The target is the flagellar protein FliJ from Marinobacter.

Target sequence: MTARSQRLQVVLTLEEQKEQKALDRMNEVRNQWQVEQDRLEELQRYQREYHQQMRGQQQGLVSVARLQGWQHFITRLDGLLRDQQTRVDQAGQKVEVARRQWQEAWERRRGMEKYIETCRQQEQRDRDLAEQKQADEAAARQFSRRR

Starting binder sequence: SEEKRRKIRSLLRRVEAVGEDPENADRLARLAVEVRGIVDGPDDKAEIAENKAALEEAARAVAADPDDEAARREYRSAAIWLKRFLVLLLFELQ

Computed backbone of the complex, before any changes:
């Protein structure tokens, strides 16, 4: 009869594979998030550089047409920033889902490991008890024959 | 639109190479015409044309009075605007 701990080892191997797949998925999604975050930071840097240049040039008169051009540019840049922030947020939600799925897989695998170890300890105790019984019975038979 | 992105990057490098010196106004104005040719919307075409007019006017003012710091600032602003517009287009095409 195959020991319970040995039969459960196949299940542990499957849980380890599920954990690895979840980890790989989490890493993939985190990398996608990093790409979106890098794009956001690049846009934010561009916006800061633009505002710094505008402040350095505000010491003279600026035409109405020039101000309207600046307003159009700022409006389009703000739109790009909002859209990119949304992309970062959406990617972040996917990272959180993948992280929870990995954590659940990790917990399942760890729980199975602990259960298997408990089974192994009980099986060893059962074997020790059975060996002690056989030794006791053998000794008793030898004692009875002296008699 | 990969071809368009390559055109915009090429124009951006050329605008950066011309720089912000009013002596190069004719070269920058020709680049502004090229930029206008790659955009489709009438609002963008109009803004580029206004920017080109502003850089030409500022350059004439600097030529008439090299110590005219306001004209120099106006030229620099117009040159920077054209560069920034091209960067914005690259972000929009990503």
């Amino acid at each position: 009869m195959t020991a319970r701990s040995q039969r459960l080892q196949v299940v542990l191997t499957l849980e380890e594979q599920k954990e690895q797949k979840a980890l790989d998925r989490m890493n993939e999604v985190r990398n996608q998030w990093q790409v979106e975050q890098d794009r956001l930071e690049e846009l934010q840097r561009y916006q800061r550089e633009y505002h710094q240049q505008m402040r350095g040039q505000q010491q003279g008169l600026v035409s109405v047409a020039r101000l309207q051009g600046w307003q159009h540019f700022i409006t389009r840049l703000d739109g790009l920033l909002r859209d990119q922030q949304t992309r970062v947020d959406q990617a972040g939600q996917k990272v959180e889902v993948a992280r929870r799925q990995w954590q659940e897989a990790w917990e399942r695998r760890r729980g199975m490991e602990k259960y298997i170890e408990t089974c192994r300890q009980q099986e060893q105790r059962d074997r020790d008890l059975a060996e002690q019984k056989q030794a006791d019975e053998a000794a008793a038979r030898q004692f009875s024959r002296r008699r | 639109s990969e071809e368009k992105r390559r055109k915009i990057r090429s124009l951006l490098r050329r605008v950066e190479a011309v720089g912000e010196d009013p002596e190069n106004a004719d070269r920058l104005a020709r680049l502004a015409v090229e930029v206008r040719g790659i955009v489709d919307g009438p609002d963008d075409k109009a803004e580029i044309a206004e920017n080109k007019a502003a850089l030409e006017e500022a350059a004439r003012a600097v030529a008439a009075d090299p110590d005219d710091e306001a004209a120099r600032r106006e030229y620099r602003s117009a040159a920077i605007w054209l560069k920034r517009f091209l960067v914005l287009l690259l972000f929009e095409l990503q």

All structures and binding effects described here are computed predictions, not measurements.

## Trial 1: D44S+L88F

In the starting binder, the first template, D44 forms a salt bridge with target R76, and L88 rests against target F73, R76 and L80. With D44S+L88F, predicted binding is weaker. The model finds no reliable placement for the binder, so its contacts cannot be read. Lost charge or added bulk could be responsible, and the template is unchanged.

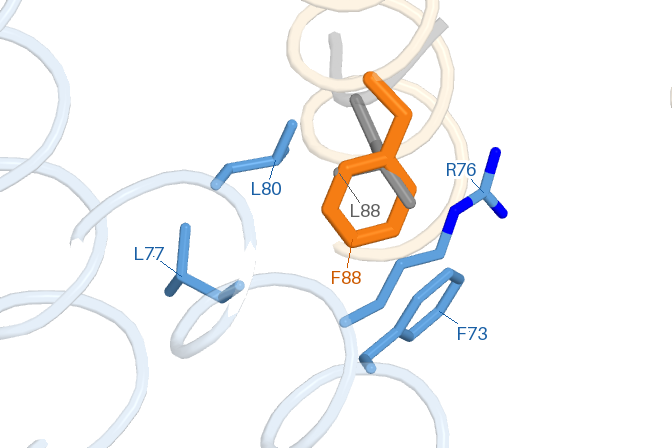
L88F beside target F73, R76, L77 and L80, with the old side chain gray, the new one orange and target residues blue. Only one of the repeated predictions is pictured each time, with dashes for its possible hydrogen bonds; some don't hold up in repeat predictions, and the text doesn't count them.

## Trial 2: V87P

Binder V87, in helix 4, lies against target Y46. V87P is predicted to improve binding and enters the template. Proline still touches Y46, while binder R84 loses its backbone hydrogen bond to that residue. Binder I80 and W81 now meet target W70, and binder E16 pairs with target R45. Proline usually disturbs a helix, and here a small distortion may seat the binder better.

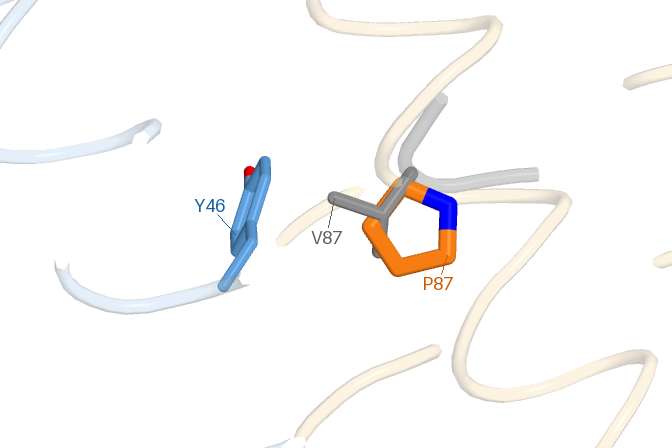
V87P next to target Y46.

## Trial 3: F91I+E92Q

Binder F91 contacts target R39, E42, L43 and Y46, with a backbone hydrogen bond to R39. Binder E92 forms a salt bridge with target R76 and touches L80. F91I+E92Q gives a predicted loss. Isoleucine reaches only E42 and Y46, and glutamine keeps only L80. The missing ring and the missing charge are both plausible causes, which this trial cannot separate.

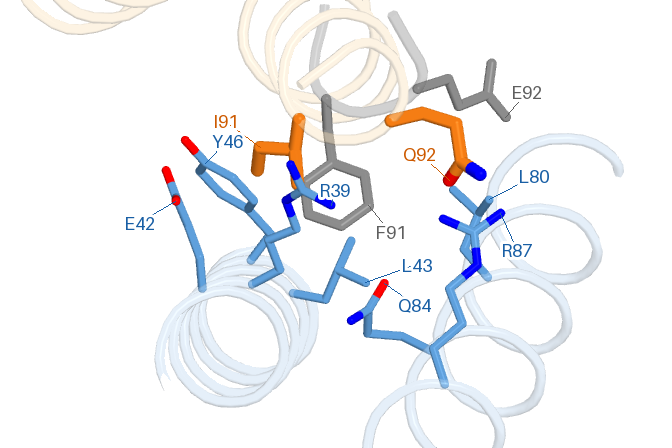
F91I+E92Q with target R39, E42, L43, Y46 and L80 among the residues drawn.

## Trial 4: R84Y

Binder R84, in helix 4, touches target E49 and F73 and hydrogen-bonds to Q53. R84Y leaves predicted binding about the same and is not kept. Tyrosine lies along target Y46, E49, Y50 and Q53, with a backbone hydrogen bond to Y46. Its new contacts may offset losses elsewhere, including the salt bridge from binder E16 to target R45.

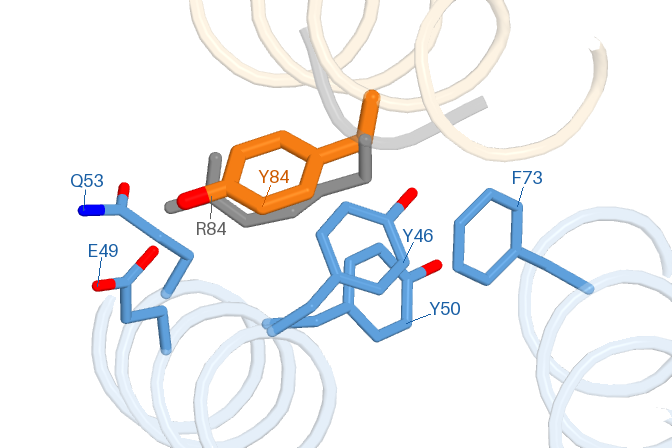
R84Y among target Y46, E49, Y50, Q53 and F73.

## Trial 5: E16Q+E20D

Binder E16, in helix 1, pairs with target R45, while the binder's loop residue E20 only grazes target Q53. E16Q+E20D makes little difference to predicted binding, so the template stands. Neither new residue holds a lasting contact with the target. The R45 salt bridge therefore seems dispensable, perhaps because an exposed ion pair competes with water.

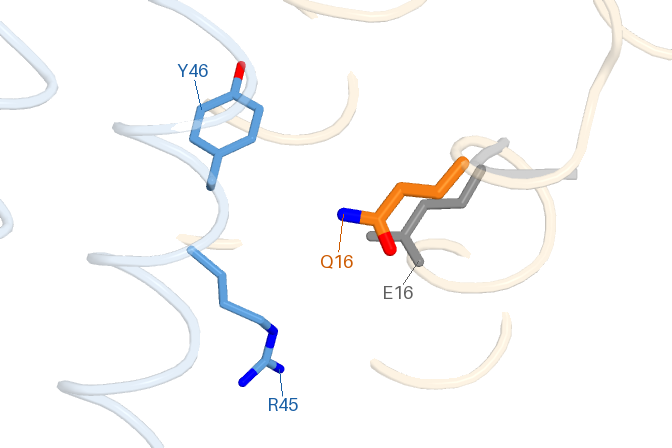
E16Q near target R45 and Y46.

## Trial 6: F85M+L88F

In binder helix 4, F85 just brushes target F73 and R76, and L88 sits against F73, R76 and L80. The F85M+L88F variant is less likely to bind, by the model. Methionine reaches target Y50, W70 and F73, and the new phenylalanine adds target L77, but binder R84 shifts away from target Q53 and F73. The added nonpolar contact may come at the expense of fit, though neither mutation can be singled out.

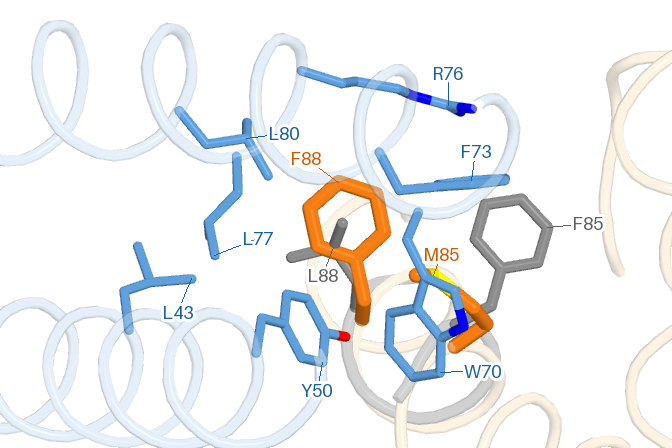
F85M+L88F with target L43, Y50, W70, F73, R76, L77 and L80.

## Trial 7: N51D

Binder N51, in helix 3, hydrogen-bonds to target R66. N51D is predicted to impair binding. Although aspartate could in principle pair with arginine, it hardly reaches R66 in the model. The neutral amide probably offers a better hydrogen-bonding arrangement, and N51 stays.

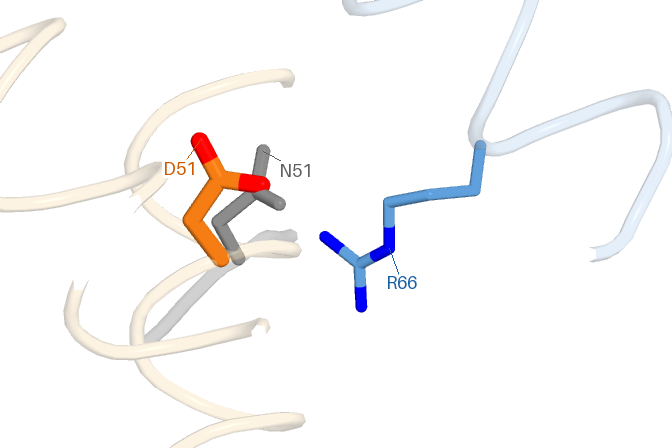
N51D beside target R66.

## Trial 8: D26E

Binder D26, in helix 2, has no persistent contact with the target. D26E brings a predicted gain and joins V87P in the template. Glutamate makes no lasting contact either, although binder R84 now touches target W70. Glutamate suits helices better than aspartate and may steady the fold, but the contacts alone do not explain the result.

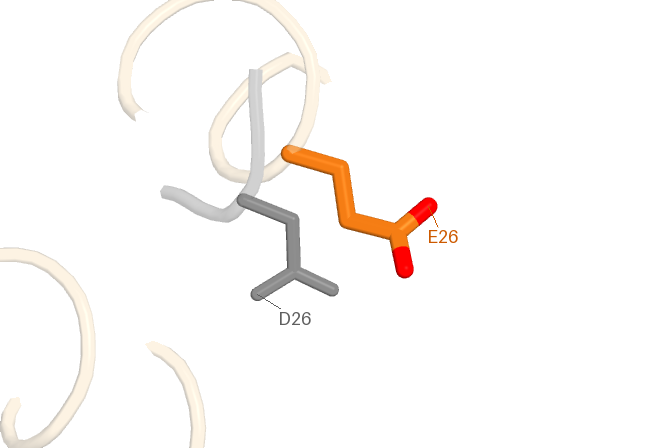
D26E, with no target residue close enough to draw.

## Trial 9: W81F

Binder W81, in helix 4, leans on target W70. Predicted binding is weaker with W81F, and the mutation is not adopted here. Phenylalanine still meets W70, but the salt bridge from binder E74 to target R66 disappears. With its present neighbors, the smaller ring may support this end of the interface less well.

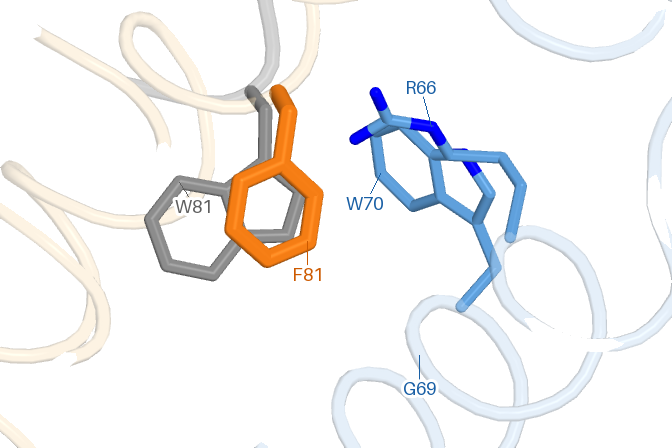
W81F near target R66, G69 and W70.

## Trial 10: P42E

Binder P42, in helix 3, makes no sustained contact with the target. P42E produces a predicted loss, so proline remains. Glutamate also stays clear of the target, and the contacts offer no explanation. Proline's rigidity may help position the nearby binder D44.

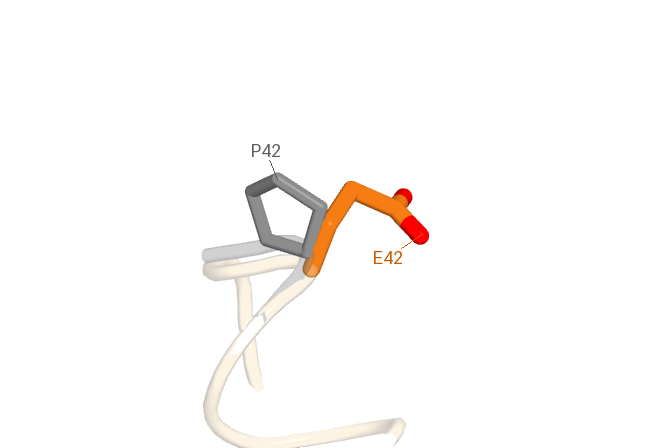
P42E, with no target residue within drawing distance.

## Trial 11: F85L

Binder F85 makes only glancing contact with target F73 and R76. By the model, F85L makes the binder less likely to bind, and it is set aside. Leucine settles against F73, but binder E74 and S77 both lose their polar links to target R66. As in trial 6, closer contact at position 85 accompanies a poorer prediction, suggesting that phenylalanine helps hold helix 4 in place.

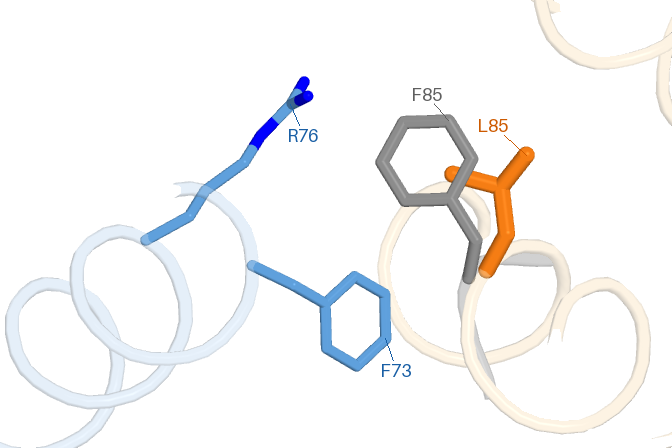
F85L beside target F73 and R76.

## Trial 12: E92Q

Binder E92, near the end of helix 4, touches target R76 and L80 and forms a salt bridge with R76. On its own, E92Q is predicted to impair binding and is not retained. Glutamine keeps the L80 contact but offers R76 only a hydrogen bond, and binder F91 loses touch with target E42. Because the two side chains are so alike in shape, the negative charge is probably what matters. This mutation could also account for some of the loss in trial 3.

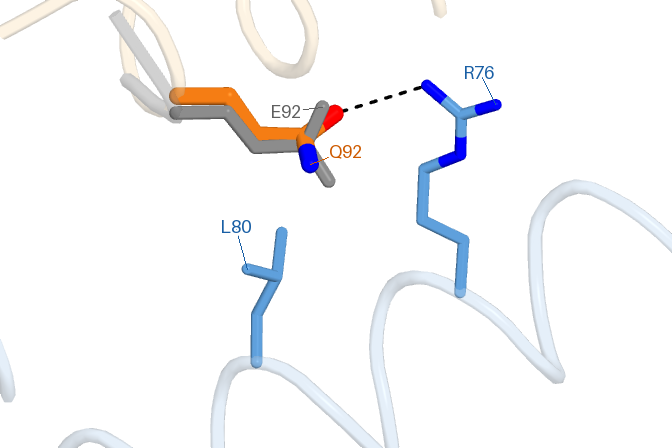
E92Q with target R76 and L80.

## Trial 13: D21E

Binder D21 lies in a loop and has no stable contact with the target. D21E causes a large predicted loss and is discarded. Glutamate makes no steady contact either, yet the interface rearranges: binder W81 and R84 leave target W70, and binder E16 leaves target R45. The shorter aspartate may organize the loop, though the contacts do not show how the effect spreads.

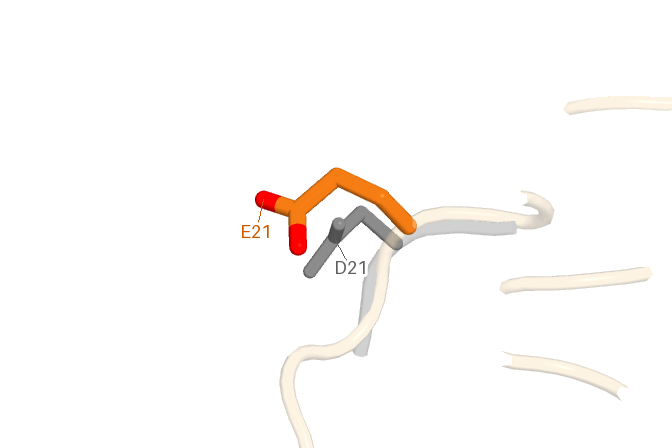
D21E, with the old binder laid onto the new pose and no target residue close enough to draw.

## Trial 14: D44Q

Binder D44, in helix 3, forms a salt bridge with target R76. With D44Q, predicted binding is much weaker, so aspartate stays. Glutamine rests against R76 without pairing with its charge, and binder R84 loses its contacts with target Q53 and W70. The salt bridge probably anchors the binder, a reading consistent with trial 1, where this charge is also removed.

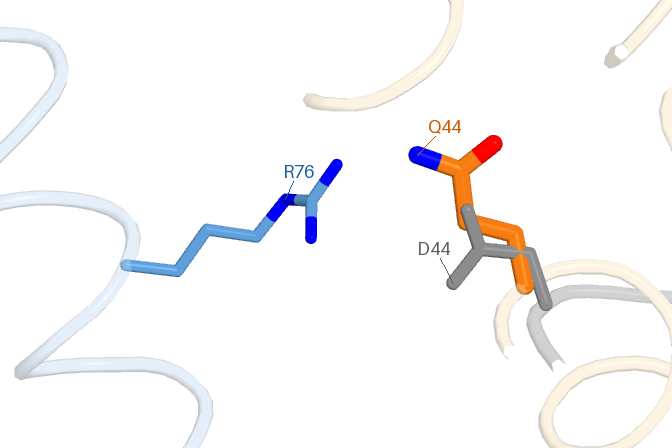
D44Q next to target R76.

## Trial 15: R84K

In the current template, binder R84 hydrogen-bonds to target Q53 and lies against W70 and F73. R84K makes binding far less likely, by the model, and is rejected. Lysine keeps F73 and gains a salt bridge with target E49, but loses Q53 and W70. Since tyrosine is tolerated in trial 4, a broad, flat side chain seems to matter more here than positive charge.

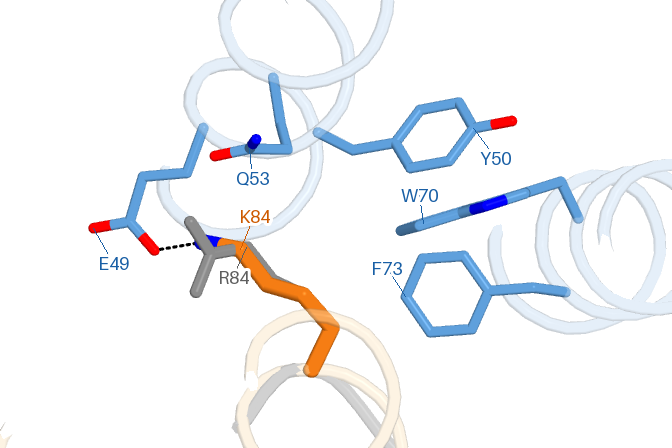
R84K among target E49, Y50, Q53, W70 and F73.

## Trial 16: I80S+W81F

In helix 4, binder I80 touches target Q53 and W70, and binder W81 also touches W70. I80S+W81F is predicted to improve binding, and both mutations enter the template. Serine hydrogen-bonds to Q53, which binder R84 no longer does, while phenylalanine lies against target R66, G69 and W70. W81F alone gives a predicted loss on the same template, so its effect depends on its neighbor. The small serine may let the ring settle closer to the target, although I80S is not tested alone.

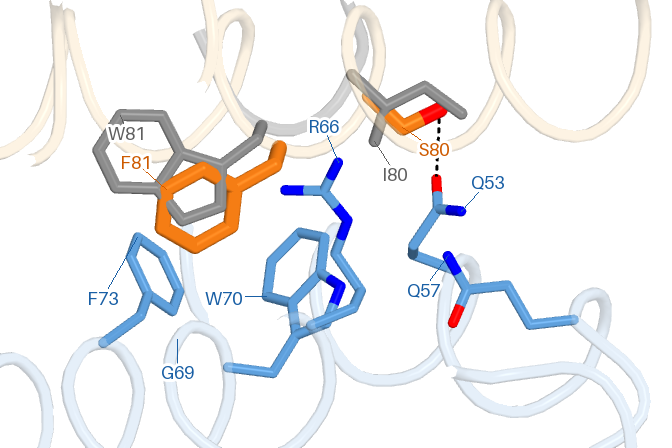
I80S+W81F with target Q53, Q57, R66, G69, W70 and F73.

## The resulting design

The best design carries D26E+I80S+W81F+V87P. Its predicted binding is much stronger than that of the starting binder, and its interface is modelled with confidence.

Final binder sequence: SEEKRRKIRSLLRRVEAVGEDPENAERLARLAVEVRGIVDGPDDKAEIAENKAALEEAARAVAADPDDEAARREYRSAASFLKRFLPLLLFELQ

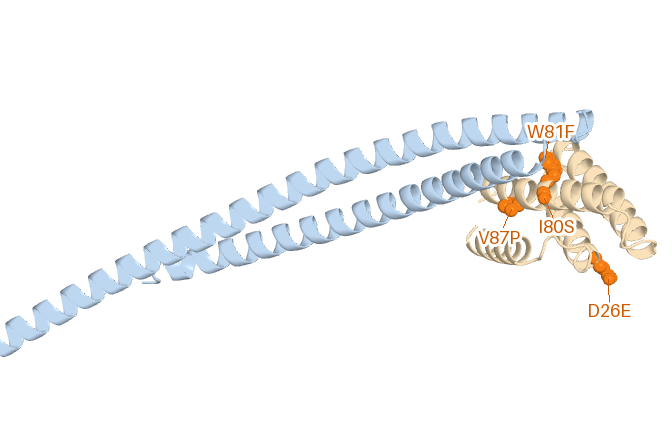
The whole final complex, with the target pale blue, the binder pale orange and the side chains that differ from the start as orange spheres.

## What the target asks of a binder

The predictions favor binder helix 4 lying along a largely aromatic target surface. Binder F81 meets target R66, G69 and W70, and is favored when paired with a small, polar S80 that hydrogen-bonds to target Q53. Position 84 suits a broad side chain, with arginine covering target W70 and F73. Binder P87 sits against target Y46, L88 against target F73, R76 and L80, and F91 against target R39, E42, L43 and Y46. Replacements at 88 and 91 accompany predicted losses, but only in combination with other mutations.

Among polar contacts, the model favors acidic residues at binder positions 44 and 92, both paired with target R76. Target R66 is served by hydrogen bonds from the neutral binder residues N51 and S77, while the salt bridge to target R45 appears optional.

The predictions argue against neutralizing either partner of R76, placing aspartate at 51 or lysine at 84, and replacing F85 merely to add contact. Away from the interface, they favor glutamate at binder position 26 and keeping D21 and P42, where even a conservative mutation such as D21E can carry a large predicted cost.